Editing a minibinder against a Devosia DUF6950 protein

The target is a DUF6950 family protein from unclassified Devosia, possibly a single domain of it.

Target sequence: MSDLVTQHLRRWATTDFIWGETDCLMVLADYVLDRLGVDGAAHLRGRYRDRESCVALTGLDKGHEPVVAACCEIAGLARTIAPIRGDIGVLRLRKLEFGGLCLGDRWAAKTLDGLMMFDRPEIVAAWAVRG

Starting binder sequence: DLSDLFSGKIPGVEKIPNIDSPEKAKAKIERWVKGFEEEGLAPKLVAKLKELLANDELIKSLSIEQLRAVGRRAMSADSMVLLAQQ

This is the structural model for those sequences.
């Protein structure tokens, strides 16, 4: 029996990247909604349709962490410095930030071109998704 | 010679390209080539990808897994350029 994390990873790998629906942040919100019944991104869902409108609405180009933090606050998620499988966060590689789902030592991200998995990435911030 | 585009996993990073048709593969390859050229990156890979793009019959004849192997190769070359578009 696959757990919810695995089910979402399969979905990320096989669905298109659609801004405002299945982008790197909305897929995290979908996972939290599926697991906890709370949509931290309800105020953003469907409200943008490309990178430019996303940036205009959210300021995402200035950093992913403030956008994700606001959504996590709405969902009632506590920050964690010790993320475990099923927690979410903001990762950094070089100077780019992006949303990620913790698999343990590895993290997964939905990207324009598919699913990427990173070994021990730099973690900007993480939030506990427990329950 | 394009055979290395269709072989095996790239060590150290697992990538699962969202490619389920030749049409989707072609569109992604076009975008990858554009992005790499704009940044002046991965010129040998770009040359191979352009050769593949020039051959629609080859793209249509490849299995989905072979097309995904091309995707894994492209996503493994300086993938941070591609991620910057998120």
């Amino acid at each position: 029996m696959s757990d919810l994390v695995t089910q979402h990873l399969r979905r990320w790998a096989t669905t298109d990247f659609i801004w405002g629906e299945t982008d790197c942040l909305m897929v995290l919100a979908d996972y939290v909604l599926d697991r906890l019944g709370v949509d931290g991104a309800a105020h953003l869902r469907g409200r943008y349709r490309d990178r430019e409108s996303c940036v205009a609405l959210t300021g995402l180009d200035k950093g992913h962490e403030p956008v994700v933090a606001a959504c996590c606050e709405i969902a009632g998620l506590a920050r964690t410095i010790a993320p475990i499988r099923g927690d979410i966060g903001v990762l950094r590689l070089r100077k780019l930030e992006f949303g990620g789902l913790c698999l343990g030592d590895r993290w997964a991200a939905k990207t324009l071109d598919g699913l990427m998995m990173f070994d021990r990435p730099e973690i900007v911030a993480a939030w506990a998704v427990r329950g | 010679d394009l055979s290395d585009l269709f072989s095996g996993k790239i060590p150290g990073v697992e990538k699962i390209p969202n490619i389920d048709s030749p049409e989707k593969a072609k569109a992604k390859i076009e975008r990858w080539v554009k992005g790499f050229e704009e940044e002046g990156l991965a010129p040998k890979l770009v040359a191979k990808l352009k050769e593949l793009l020039a051959n629609d019959e080859l793209i249509k004849s490849l299995s989905i897994e072979q097309l995904r192997a091309v995707g894994r190769r492209a996503m493994s070359a300086d993938s941070m350029v591609l991620l910057a578009q998120q």

All structures and binding effects here were predicted by a model, and experiments might show something different.

The first trial made the edit M75->E in the binder's fourth helix, and the result was inferior by the score. The methionine had rested against target D113, G114 and M116, whereas the variant could not be placed reliably on the target. A negative charge probably sat poorly between an aspartate and a greasy methionine. The starting design was kept.

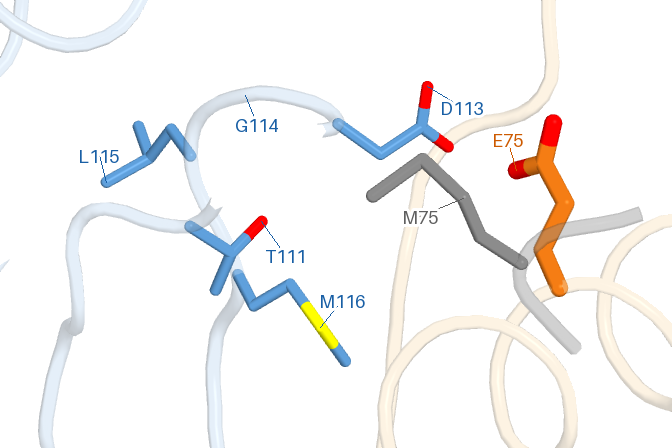
Binder edit M75->E, with the old side chain gray, the new one orange, and target residues including D113, G114 and M116 blue. Only one of the repeated predictions is pictured each time, with dashes for its possible hydrogen bonds; a bond that most other predictions lack is treated as absent in the text.

Trial 2 introduced K15->F on the binder's first strand. By the model, this design was more likely to bind, and it became the best design so far. The lysine had touched only target M116, while the phenylalanine also covered D113 and G114. A flat ring plausibly fitted this surface better, enough to offset some contacts lost elsewhere.

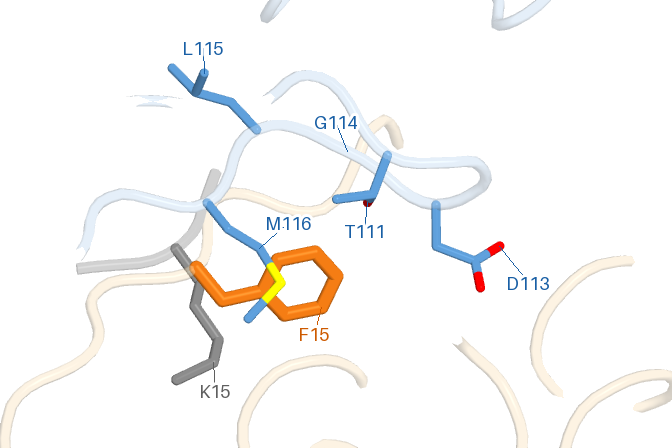
Binder edit K15->F beside target D113, G114 and M116.

In trial 3, M80->D in the fifth helix was predicted to be very helpful and was carried forward. The methionine had leaned on target L93 and L96. The aspartate instead lay against target R94 and formed a salt bridge with it, while binder Q86 gained hydrogen bonds to target T111 and the D113 backbone. Pairing opposite charges here seemed worth more than the hydrophobic contact it replaced.

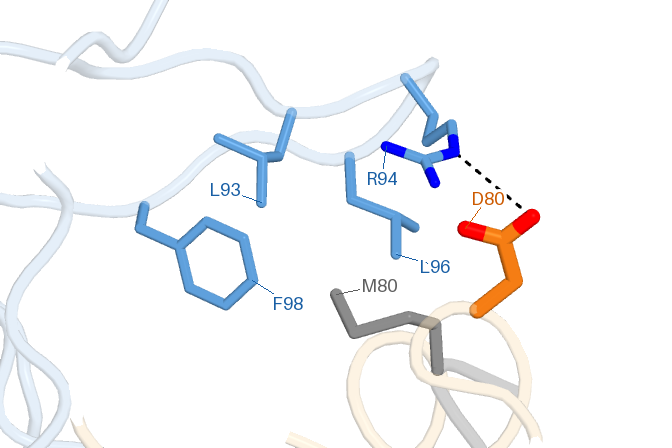
Binder edit M80->D near target L93, R94 and L96.

Trial 4 combined I16->Y, N18->H and L83->Y, and was far inferior by the score, so none was kept. Each new side chain touched more of the target: binder Y16 reached M117, Y83 reached F98, and H18 spread along T15, D16 and K110. However, position 18 lost its hydrogen bond to target D16, and binder Q86 lost those it had just gained. Extra bulk may have disturbed the polar contacts, though no single edit could be blamed.

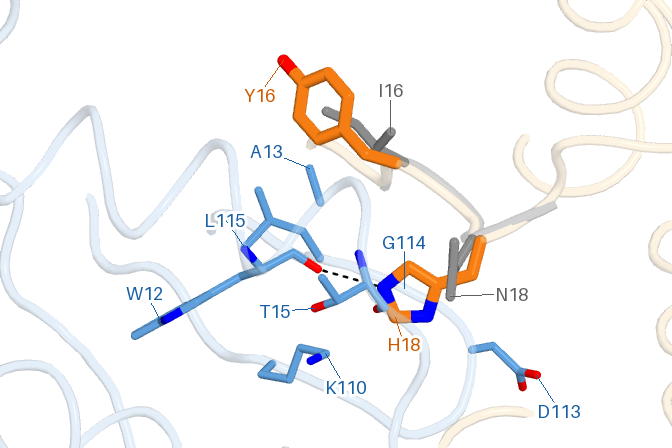
Binder edits N18->H and I16->Y among target residues including W12, T15, D113 and L115.

Trial 5 tested L83->R alone, which left the binder much less likely to bind, by the model. The leucine had sat against target M116, but the arginine lay on L96, and the salt bridge from binder D80 to target R94 disappeared. A long, charged side chain was probably a poor match for this nonpolar patch. L83 stayed.

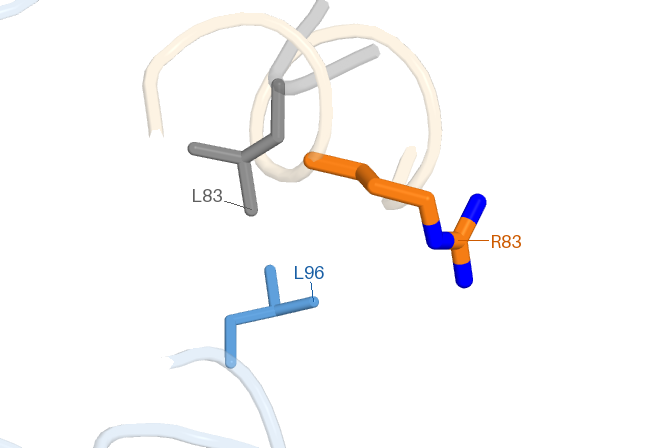
Binder edit L83->R near target L96, with the old binder laid onto the new pose.

P17->R, L83->E and A84->S came together in trial 6. The set was predicted to be very harmful and was dropped. Binder P17 and A84 had only grazed the target, while L83 had lain against target M116. With no dependable pose for the variant, the cause remained uncertain, although charge at position 83 was again a suspect.

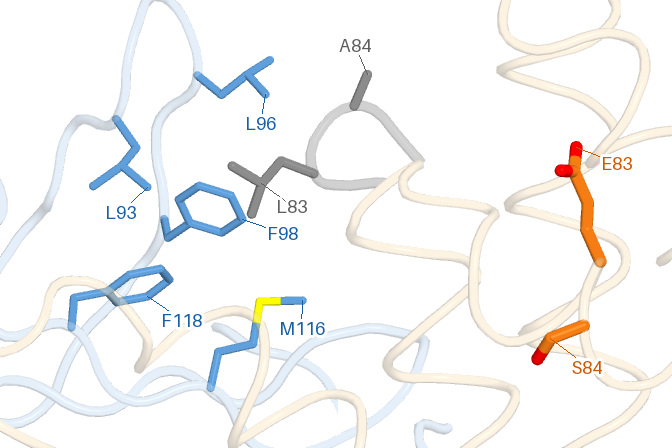
Binder edits L83->E and A84->S near target L96, F98 and M116, with the variant laid onto the earlier design's pose.

For trial 7, the edits were V13->A, E14->M and L83->V, and the score judged the design far inferior. Alanine scarcely reached target F118, which valine had contacted. Methionine kept the backbone hydrogen bond to target M117 but could not replace the glutamate's salt bridge with R106, and binder position 83 moved from target M116 to L96 and F98. Any of these could have mattered, and all three edits were discarded.

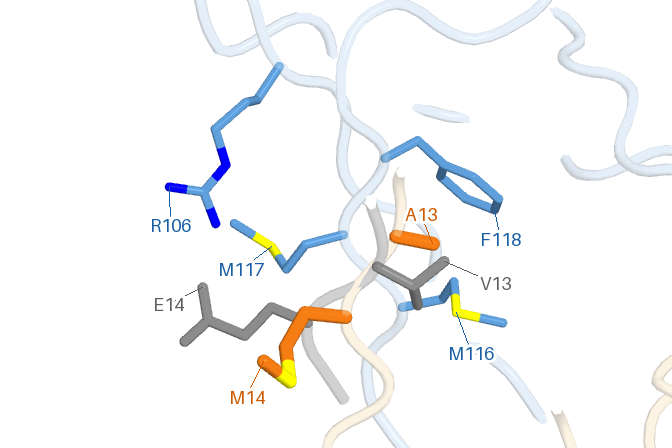
Binder edits E14->M and V13->A beside target R106, M117 and F118.

Trial 8 brought K9->N, V13->I and S79->R. Together they were predicted to be helpful, giving a new best design so far. Isoleucine kept the contact with target F118 using a slightly larger nonpolar side chain. Binder position 9 had no lasting contact before or after, and position 79 merely brushed target L93 instead of R94. The contacts offered no clear explanation.

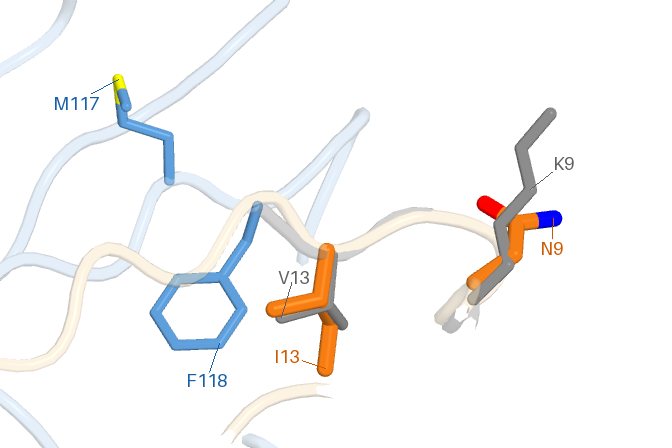
Binder edits V13->I and K9->N, with target M117 and F118.

With G35->I in the first helix, trial 9 produced a design less likely to bind, by the model, and the glycine was retained. Neither residue steadily touched the target, yet binder Q86 lost its hydrogen bond to target T111 and its packing on D113 and M116. The branched side chain may have acted indirectly, by shifting the binder's own helices.

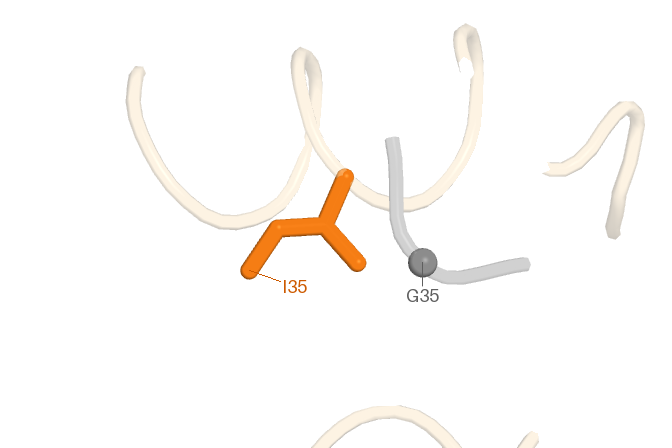
Binder edit G35->I, with no target residue close enough to be drawn.

Trial 10 joined I13->M, K60->E and R68->Q. This variant was superior by the score and became the best design so far. The flexible methionine touched target M116 as well as F118, while binder positions 60 and 68 stayed out of regular contact. Wider nonpolar coverage was a plausible reason, but the other two edits also made the binder more negative, and the effects were not separated.

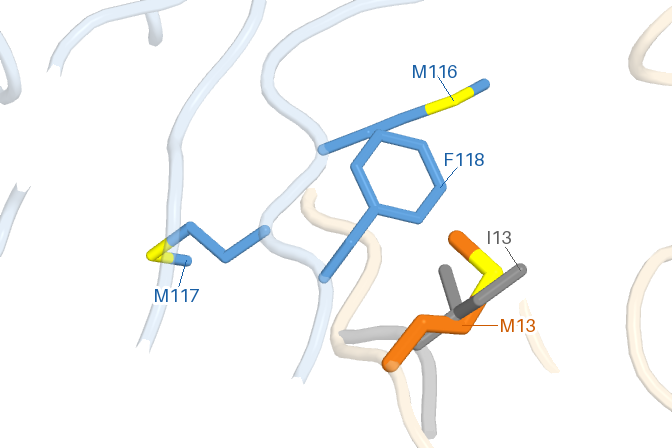
Binder edit I13->M beside target M116, M117 and F118.

In trial 11, G12->R, M13->Y and Q86->N were predicted to be strongly harmful, and they were rejected. Binder R12 preserved the backbone hydrogen bond to target D119, and Y13 still met M116 and F118. The larger change was at the binder's C-terminus. Q86 had hydrogen-bonded to target R51, T111, L112 and D113, whereas asparagine kept only the bond to the L112 backbone. Being one carbon shorter may have put the others out of reach, though this edit was not isolated.

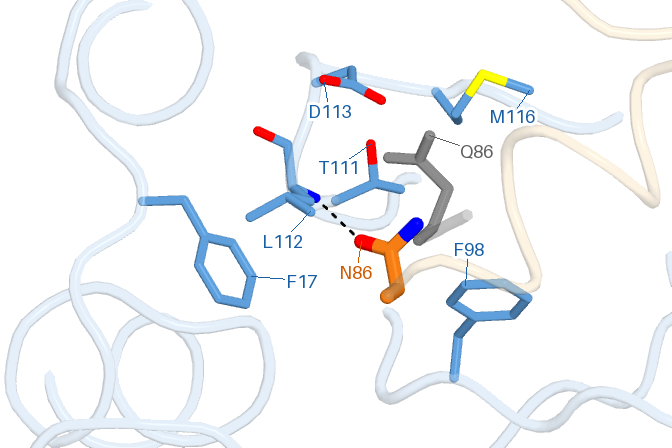
Binder edit Q86->N among target F98, T111, L112, D113 and M116.

Trial 12 made W32->Y in the first helix, an edit predicted to be harmful and left behind. Like tryptophan, tyrosine pressed against target D113 and hydrogen-bonded to it. However, binder K28 and Q86 lost their hydrogen bonds to the backbone of target L112 and D113, respectively. The larger tryptophan ring perhaps helped hold these partners in place.

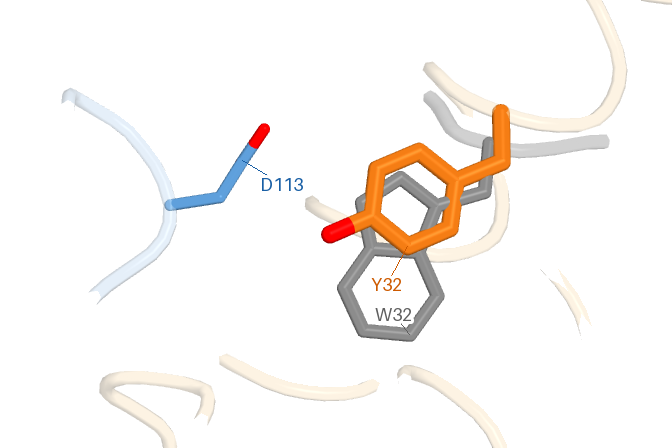
Binder edit W32->Y beside target D113.

The edit in trial 13 was F15->L, and by the model it made binding much less likely. Leucine still touched target D113 and M116, and added G114. But binder K28 lost its salt bridge with target D113, and binder N18 its hydrogen bond to target D16. This suggested that the ring's shape mattered beyond simple hydrophobicity. F15 was kept.

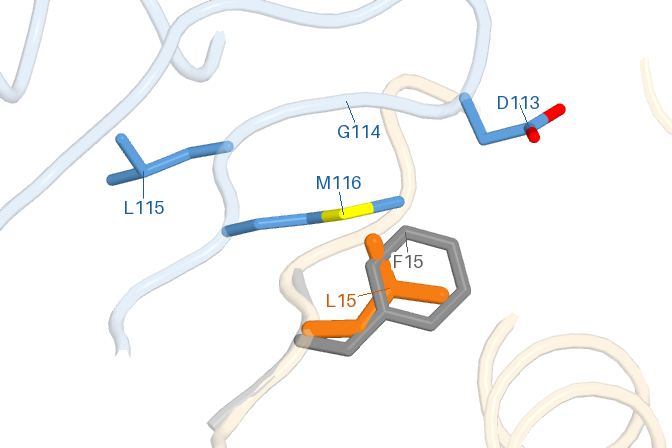
Binder edit F15->L beside target D113, G114 and M116.

Trial 14 grouped G12->Y, K28->R and M75->Y. Far inferior by the score, it was set aside. Binder position 12 lost its backbone hydrogen bond to target D119, and position 28 its salt bridge with D113. Y75 still met target M116, but binder M13 and L83 no longer did. The larger side chains may have jointly loosened the fit.

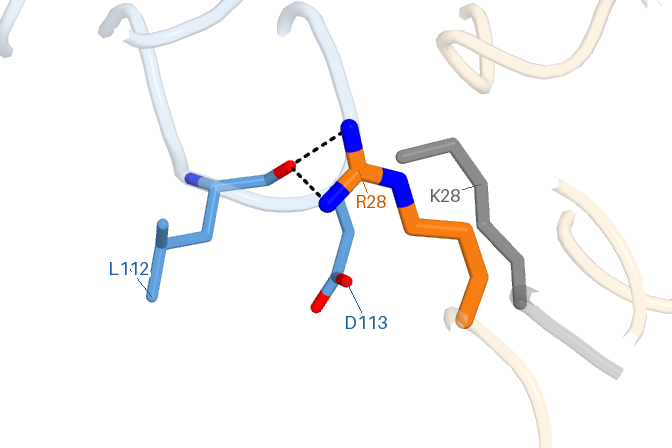
Binder edit K28->R near target L112 and D113.

F15->H, P17->V and M75->F made up trial 15, whose design was far less likely to bind, by the model, and was not adopted. Histidine touched target M116 but not D113, F75 moved from target M116 to D113, and V17 remained peripheral. The binder's G12 also lost its bond to target D119, and M13 its contact with F118. The strand appeared less well seated, though the edits could not be judged separately.

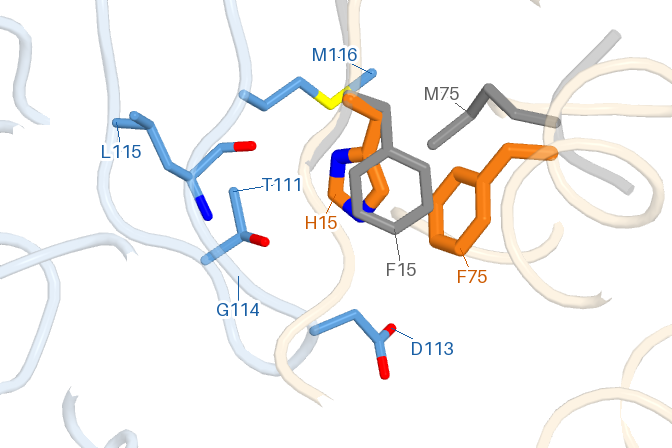
Binder edits F15->H and M75->F near target D113, G114 and M116.

Trial 16 applied I16->Y, K24->L and K28->R, a combination predicted to be very harmful and not retained. Binder Y16 kept the isoleucine's contacts with target L115 and M117, and this time R28 preserved the salt bridge with D113. The visible loss was the salt bridge from binder K24 to target D16, which leucine could not form. That was a possible cause, but I16->Y and K28->R had each appeared in another unfavorable combination.

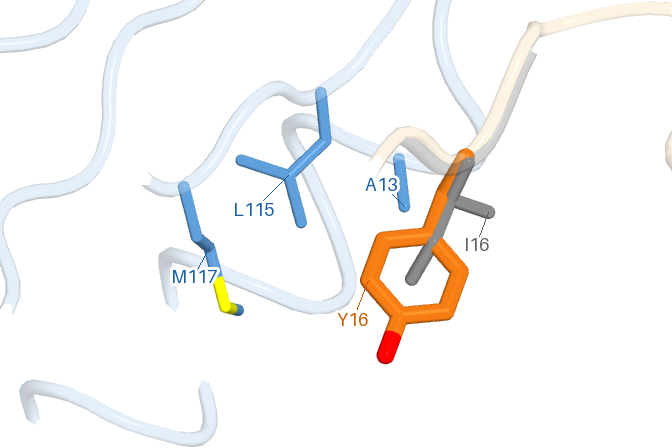
Binder edit I16->Y near target A13, L115 and M117.

Trial 17 changed only Q86->Y, and the design was far inferior by the score. Tyrosine touched just target T111, giving up all the glutamine's hydrogen bonds and its packing on F98, D113 and M116. Binder K28 also lost its bond to the target L112 backbone. A rigid ring probably could not stand in for a slender amide that both donates and accepts hydrogen bonds. Q86 was kept.

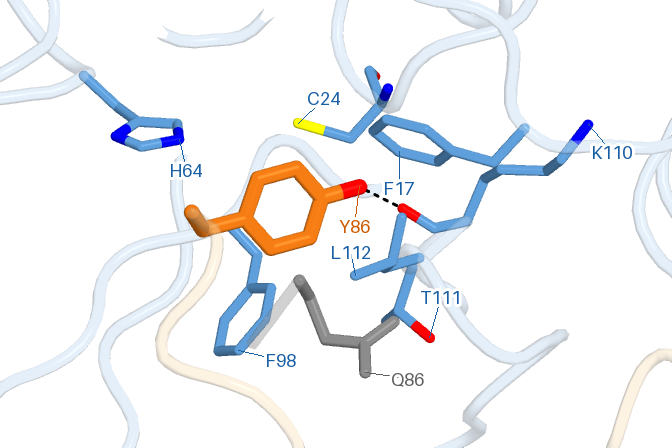
Binder edit Q86->Y near target F98, T111 and L112, with the old binder laid onto the new pose.

The overall best was the design from trial 10, far superior to the start by the score and with a confidently predicted interface. Relative to the start, it carried K9->N, V13->M, K15->F, K60->E, R68->Q, S79->R and M80->D.

Final binder sequence: DLSDLFSGNIPGMEFIPNIDSPEKAKAKIERWVKGFEEEGLAPKLVAKLKELLANDELIESLSIEQLQAVGRRAMSADRDVLLAQQ

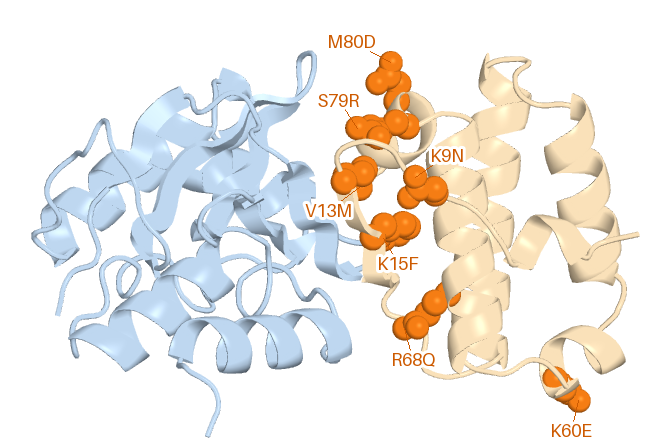
The final complex, with the target pale blue, the binder pale orange and side chains that differ from the start as orange spheres.

The predictions favored a binder strand paired with the target's edge, with backbone hydrogen bonds from binder G12, E14, I16 and N18 to target D119, M117, L115 and D113. Around target M116 and F118 they favored nonpolar side chains: binder M13, M75, L83 and especially the ring of F15.

They also favored matching the target's charges, with binder D80 against R94, E14 against R106, K24 against D16, and K28 and R31 against D113. Of these pairings, only D80 was tested alone. Binder W32 and Q86 completed the hydrogen bonding around the target's L112 and D113 loop, and each fared better than tyrosine.

The predictions argued against charge at binder positions 75 and 83, leucine at 15, isoleucine at 35 and, less certainly, tyrosine at 16 or a shorter amide at 86. Added contact was not favored when the surrounding hydrogen bonds and salt bridges were lost with it.